The target is the Flp pilus-assembly TadG-like N-terminal domain-containing protein from Alicyclobacillus.

Target sequence: MRSLLLWMLVIFPTFTAGLWAWNGYHLITSIDQRVQQATQAAALAAVSQAQPVATYDSQGDGQITWSLDPNAASQWATTVFQQALAKANIPGLQTSPVSITVVNGGTVVAHETATYAVPGLEAPIAYLFQGKISDQITLPVTATATIS

Starting minibinder: SPVYLKIYDKLKETRDAVVDYSKFMEKFMEELEAESEGMSPEERAEIKRDIAIAKSVRDGTIKGLEELIEETKEKIEAENN

The predicted pose of the binder on its target:
């Protein structure tokens, strides 16, 4: 009975915190790389939706500009992003929807927020330490792509 | 990349939480050891063994966290150079 309390109140909470930190330390750089790659793929997918459009001035002279439909770009970028994350298959990883922002007419910025919790340790950490240790690691991720 | 800064902050948060919790652990173990003097020799021996394990886990965890914090700090400094 008394030994059980020592295990429940001292040994297990301390060991759980150590395991959580150790796993996060060793895994998070690999997770960051995979999420960066997926976000880059989304940016490239968005840029691939750019279409050349002929425009004419008041003199009738034509020129070619790049037109990007934000809905089509975002839909295709989201599809590619989700396919890349599914292939990576990282338990405990959640991401925000990827957002696409167009900059300078041929450059897009893809942004998302990745959140990782070590599977099976998030609830014990939250309960035992009552919020003094966050049960998640949050990584803001940004990638750019440009039509050359 | 902010990843090592995020790891560093998380490791410090965890280390500080464990160190703060260790004050409770020490008081609990002291009370348990004192109470064990009224128990059977077999129960006393089991309690002393478990206290030794608890102290080893506490000290090893804090040391391990401090080593990871230092390693992460070195990686941050390497990125800045």
């Amino acid at each position: 009975m008394r030994s059980l309390l020592l295990w429940m109140l001292v040994i297990f909470p301390t060991f759980t915190a150590g395991l959580w930190a150790w796993n996060g330390y060793h895994l998070i750089t690999s997770i960051d790389q995979r999420v960066q790659q997926a976000t880059q793929a989304a940016a490239l997918a968005a840029v691939s939706q750019a279409q050349p459009v002929a425009t004419y001035d008041s003199q009738g002279d034509g020129q070619i500009t790049w037109s990007l439909d934000p809905n089509a770009a975002s839909q295709w970028a989201t599809t590619v992003f989700q396919q890349a994350l599914a292939k990576a298959n990282i338990p405990g990883l959640q991401t925000s929807p990827v957002s696409i922002t167009v900059v300078n007419g041929g450059t897009v910025v893809a942004h998302e927020t990745a959140t990782y919790a070590v599977p099976g340790l998030e609830a014990p950490i939250a309960y035992l330490f009552q919020g003094k240790i966050s049960d998640q690691i949050t990584l803001p991720v940004t990638a750019t792509a440009t039509i050359s | 990349s902010p990843v090592y800064l995020k790891i560093y902050d998380k490791l410090k948060e965890t280390r500080d939480a464990v160190v703060d919790y260790s004050k409770f652990m020490e008081k609990f173990m002291e009370e348990l050891e004192a109470e064990s003097e009224g128990m059977s020799p077999e129960e006393r021996a089991e309690i002393k063994r478990d206290i030794a394990i608890a102290k080893s886990v506490r000290d090893g965890t804090i040391k391990g966290l401090e080593e990871l914090i230092e390693e992460t700090k070195e990686k941050i400094e390497a990125e800045n150079n």

All the structures and binding effects here are computed predictions, not lab measurements.

The first round makes three mutations in the binder, I7L, T14I and K55H, and this variant is predicted to bind much more strongly. L7 keeps the old contacts with the target's Y25 and I28, while position 14 moves from target A17 and I133 to W20 and A21. Position 55 makes no lasting contact either way. A greasier residue beside W20 could explain the gain, though no mutation is isolated. All three become part of the baseline, the best design so far.

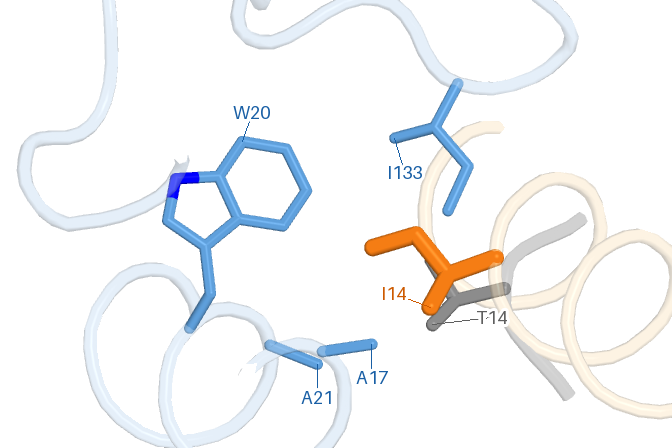
T14I with target A17, W20, A21 and I133; the old side chain is gray, the new one orange and target residues blue. In every panel, a dashed line is a polar contact in that particular model; the description keeps to bonds found in a majority of the models.

Under V3G, predicted affinity for the target goes down. V3 rests against target I28, D32 and L139, whereas glycine makes a backbone hydrogen bond to target T138. Binder K10 also loses its hydrogen bonds to the target backbone. The new bond apparently can't pay for the missing side chain, so V3 stays.

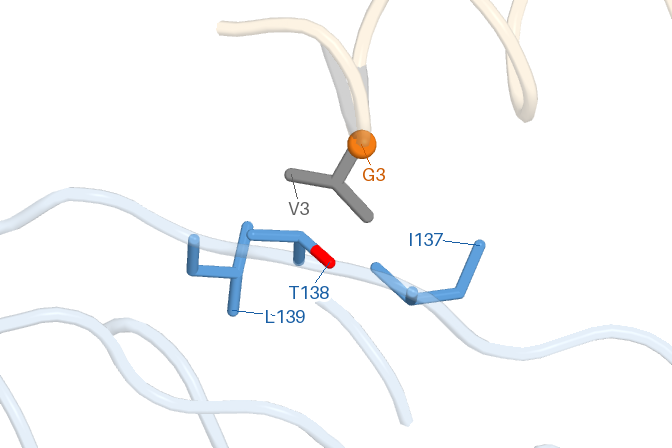
V3G near target I137, T138 and L139, with the old binder laid onto the new pose.

With F24T, F28L and R58L in place, the binder is expected to bind worse. F28 covers target L6 and V10, but leucine only grazes L9. L58 gains contact with target V10 and T14, and position 24 stays off the interface. Losing the aromatic ring at 28 is the likeliest cost, and the baseline stands.

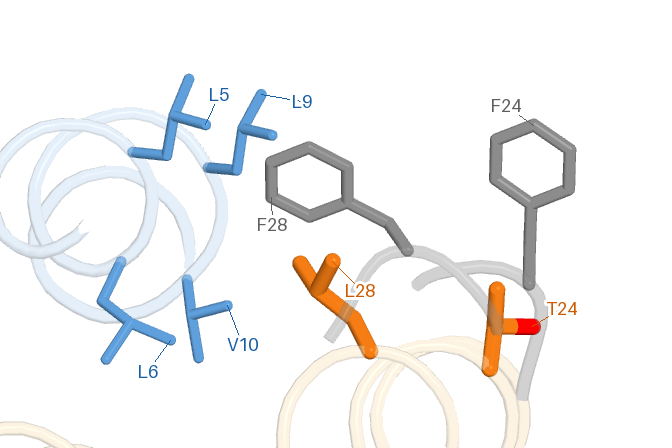
F28L and F24T with target L5, L6, L9 and V10.

The V3I, A54M, K75N variant is predicted to bind far less strongly. In the baseline, V3 meets target I28, D32 and L139, A54 meets I11, and K75 brushes Y25. Larger residues at 3 or 54 might crowd the interface, but the variant can't be placed reliably on the target, so there are no new contacts to check. None is kept.

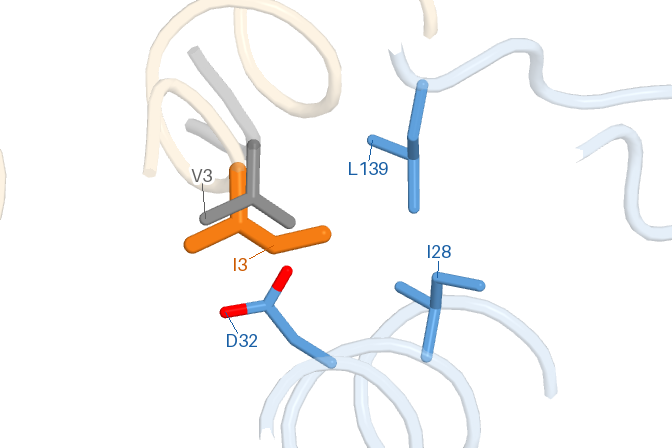
V3I with target I28, D32 and L139.

Under T61N, L68K and E71Y, modelled affinity drops sharply. N61 trades packing against target T14 for a hydrogen bond to its backbone. K68 lies along target W22 and Y25, and Y71 loses the glutamate's hydrogen bond to Y25. That lost bond or the new charge on an aromatic patch may be responsible. The set is dropped.

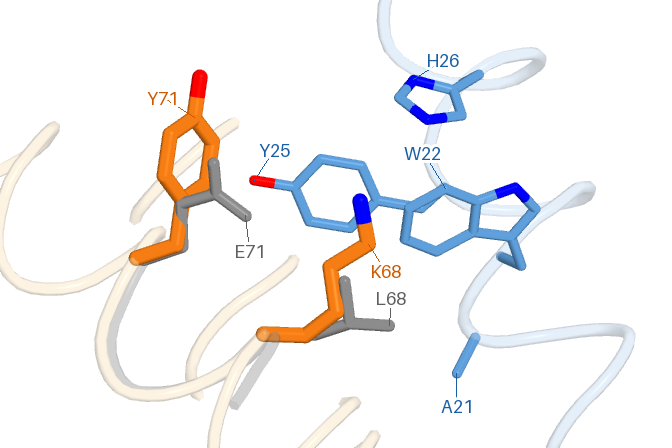
L68K and E71Y with target A21, W22, Y25 and H26.

With S22L, F24K and I51L in place, the binder is predicted to bind better. L22 now lightly reaches target V10 and T14, and L51 keeps the contact with target L6. K24 hydrogen-bonds to target Q130, despite the like charge of nearby K132. Bringing idle positions into the interface plausibly helps, and all three mutations carry forward.

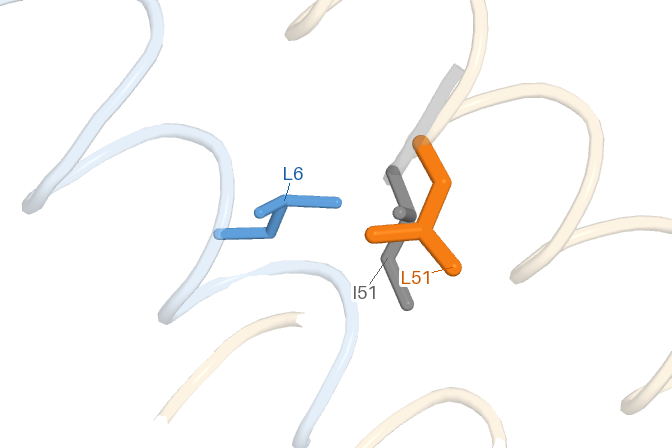
I51L beside target L6.

The L68A variant is expected to bind less strongly. Leucine spans target W22 and Y25, while alanine reaches only Y25, and binder L11 loses touch with that tyrosine. Alanine seems too short to cover this patch, so L68 stays.

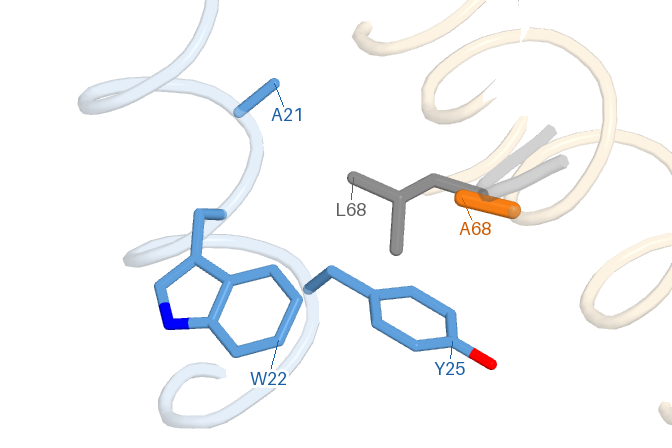
L68A with target A21, W22 and Y25.

Under I14E, computed affinity goes down. Isoleucine nestles among target W20, A21 and I133, but glutamate only skims A17. A carboxylate is costly to strip of water, and this nonpolar site probably offers nothing in return. The baseline keeps I14.

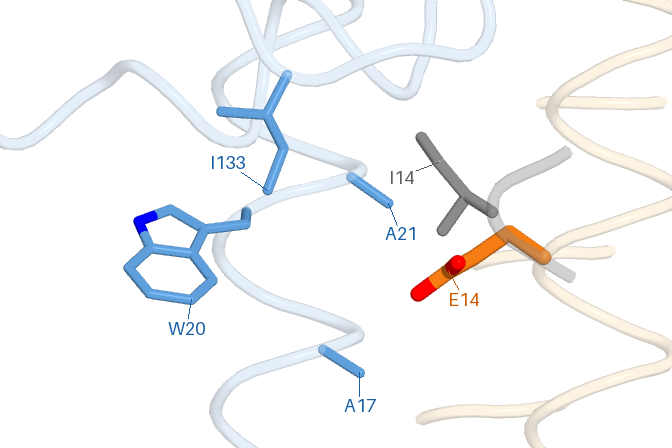
I14E with target A17, W20, A21 and I133.

With F28N, I53V and R58V in place, predicted binding is worse. N28 gives up the phenylalanine's hold on target L5 and L6. V53 still meets target W7 and I11, and position 58 remains marginal. The small polar residue at 28 is the main suspect, and none of the three is retained.

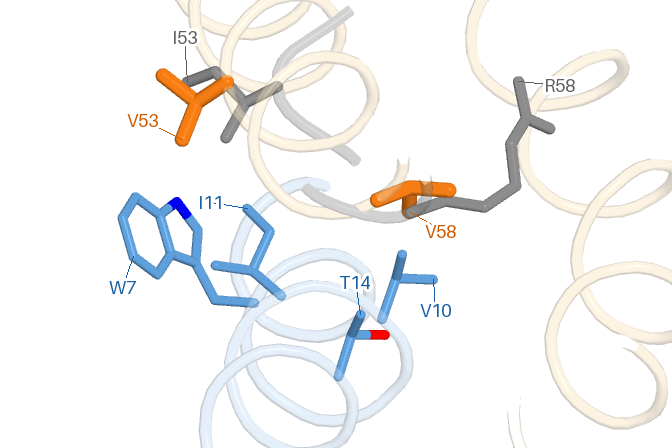
I53V and R58V with target W7, V10, I11 and T14.

The T72A variant is predicted to bind more strongly. Both residues only brush target Y25, so the local contacts don't explain it. Farther away, binder I14 takes over target F129 from binder V18, and binder Y21 picks up target Y127. Alanine's preference for helices may steady the second helix. A72 joins the baseline.

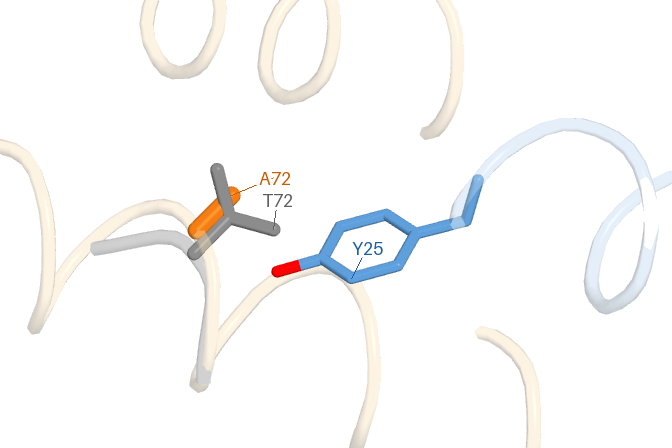
T72A beside target Y25.

Under L7I, M25K and E71V, expected affinity falls a long way. I7 still contacts target Y25 and I28, and K25 still contacts target V10, though it brings a charge to a greasy surface. V71 can't make the glutamate's hydrogen bond to target Y25, and binder L11 leaves that ring too. A looser grip on the tyrosine may contribute. The baseline is unchanged.

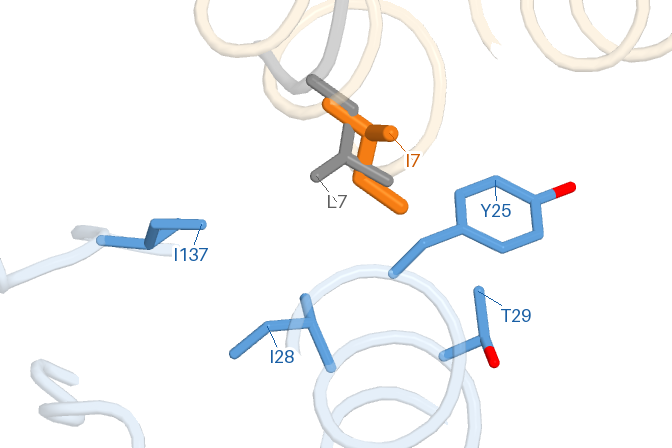
L7I with target Y25, I28, T29 and I137.

With L68Y in place, the binder is modelled as binding much worse. Tyrosine keeps the contacts with target W22 and Y25, and even adds hydrogen bonds to W22 and H26. Elsewhere, though, binder I14, Y21 and K24 lose target F129, Y127 and Q130, respectively. The bulkier ring may shift the whole binder, costing more than the new bonds return. L68 remains.

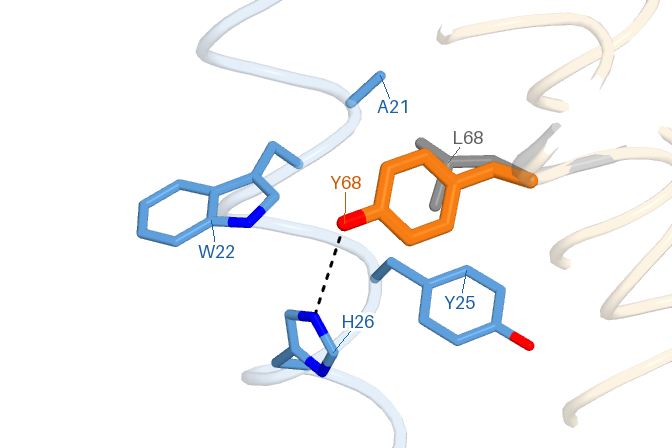
L68Y with target A21, W22, Y25 and H26.

The L7F, F28W, V57L variant is predicted to bind far less strongly. Each larger residue touches more of the target: F7 adds W20, G24 and I137, W28 adds V10, and L57 adds I11. Meanwhile binder L11, I14 and Y21 lose target Y25, F129 and Y127, respectively. This looks like overfilling the interface, and the set is discarded.

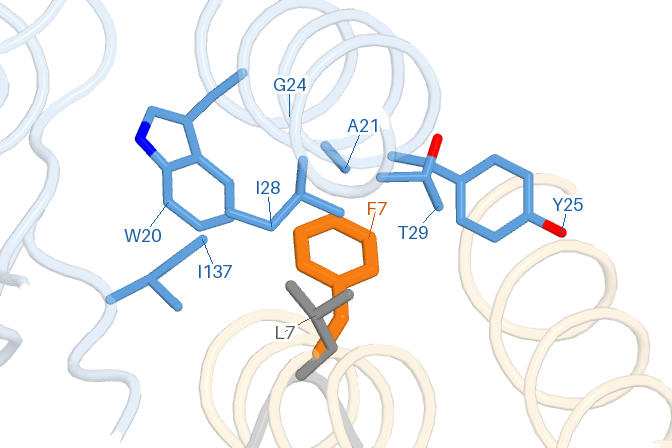
L7F with target W20, A21, G24, Y25, I28, T29 and I137.

Under E13L, Y21F and M29I, predicted affinity holds about steady. F21 loses the hydrogen bond to target L9's backbone, but keeps Y127 and L128 and adds V10. I29 has a lighter touch on target L6 and V10 than methionine, and position 13 hardly reaches target I133 either way. The ring at 21 may matter more than its hydroxyl. The baseline stays as it is.

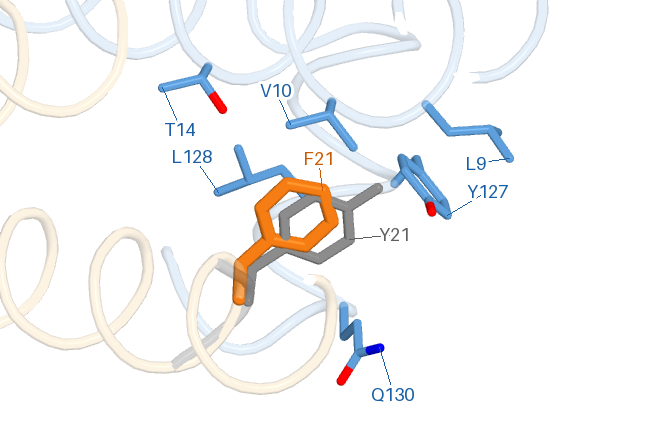
Y21F with target L9, V10, T14, Y127, L128 and Q130.

With P2D, L7I and K24E in place, the binder is expected to bind worse. D2 largely loses the proline's contact with target P140, and E24 loses the hydrogen bond to target Q130 without pairing with K132. I7 keeps target Y25 and I28. Any of the three could contribute, and none carries forward.

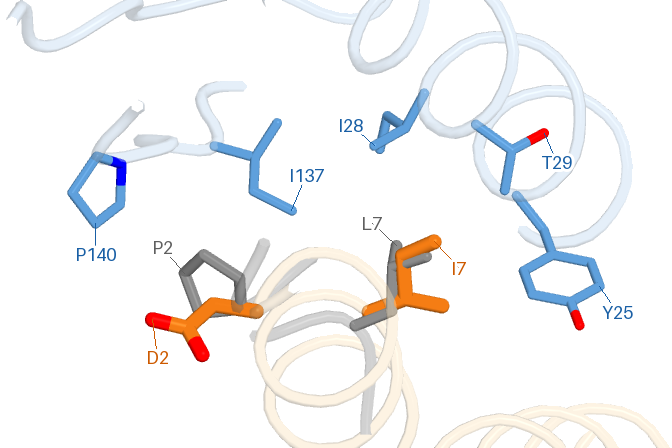
L7I and P2D with target Y25, I28, T29, I137 and P140.

The L68F variant is predicted to bind much less strongly. Like leucine, phenylalanine sits against target W22 and Y25, but the distant contacts with target Y127, F129 and Q130 suffer just as with L68Y. That points to the ring's bulk or shape as the problem, more than tyrosine's hydroxyl. Leucine stays.

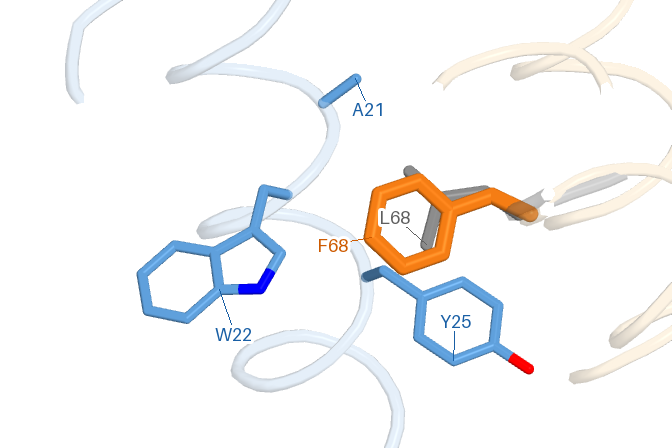
L68F with target A21, W22 and Y25.

Under M25L, computed affinity is essentially unchanged. Both side chains lean on target V10, and nothing else shifts. Either hydrophobic residue appears to do the job, and the baseline keeps M25.

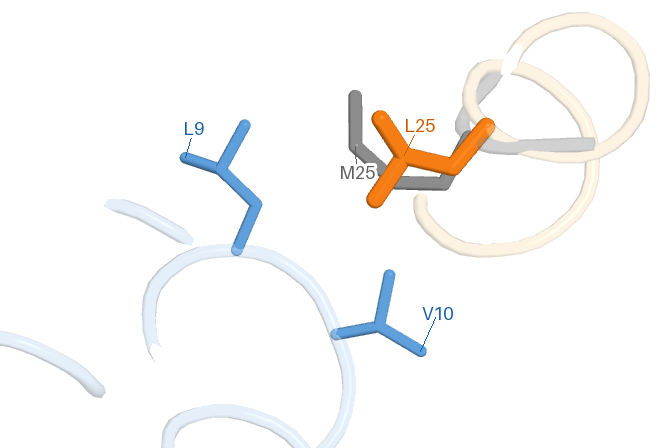
M25L with target L9 and V10.

With S1D, I14L and Y21L in place, predicted binding is worse. D1 reaches target Q36 but replaces a hydrogen bond to target D32 with a like-charge approach. L14 meets target A17 and A21, giving up W20, F129 and I133. L21 loses target Y127, L128 and the bond to L9's backbone. Each is a plausible cost, and all three are dropped.

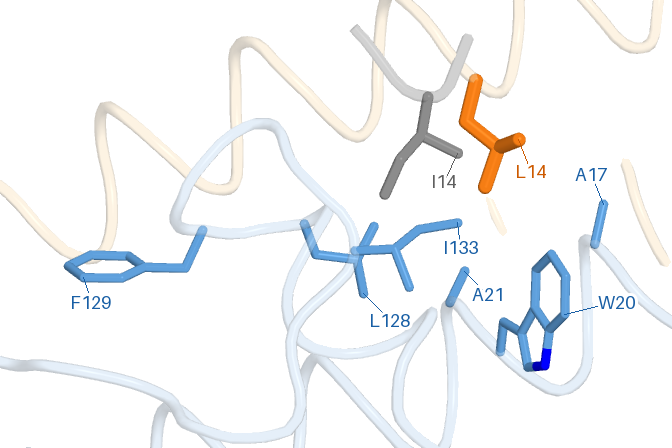
I14L with target A17, W20, A21, L128, F129 and I133.

The best design overall is the baseline from round ten, carrying I7L, T14I, S22L, F24K, I51L, K55H and T72A. It is predicted to bind far more strongly than the start, with a confidently modelled interface.

Final sequence: SPVYLKLYDKLKEIRDAVVDYLKKMEKFMEELEAESEGMSPEERAEIKRDLAIAHSVRDGTIKGLEELIEEAKEKIEAENN

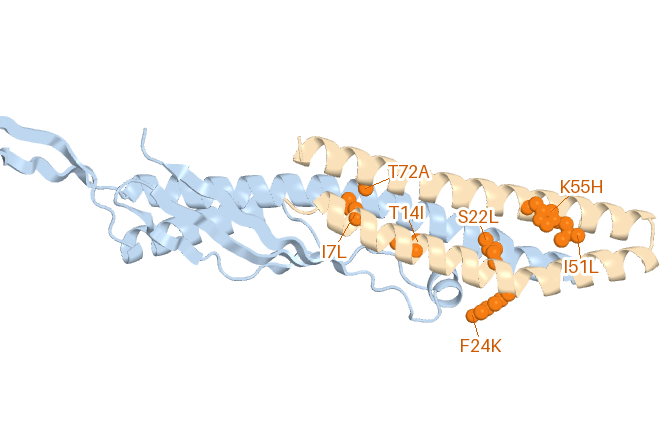
The final complex, with the target pale blue, the binder pale orange and side chains that differ from the start as orange spheres.

The predictions favor closely sized hydrophobic residues along the target's nonpolar helices. Single mutations make the clearest case for V3 against target L139, I14 among target W20, A21, F129 and I133, and L68 across target W22 and Y25. They also favor alanine over threonine at 72, and accept methionine or leucine at 25.

Grouped mutations give softer support to L7 beside target Y25 and I28, an aromatic ring at 21 against target Y127 and L128, and F28 over target L5 and L6. The favored design also has hydrogen bonds from binder S1, K24 and E71 to target D32, Q130 and Y25, respectively. Its salt bridges, from binder D20 and E35 to target K132 and R2, go untested.

The predictions argue against glycine at 3, a negative charge at 14, and either alanine or an aromatic ring at 68. Be wary of added bulk in particular, since a larger side chain can gain local contacts while the binder loses its hold on target Y127 to Q130.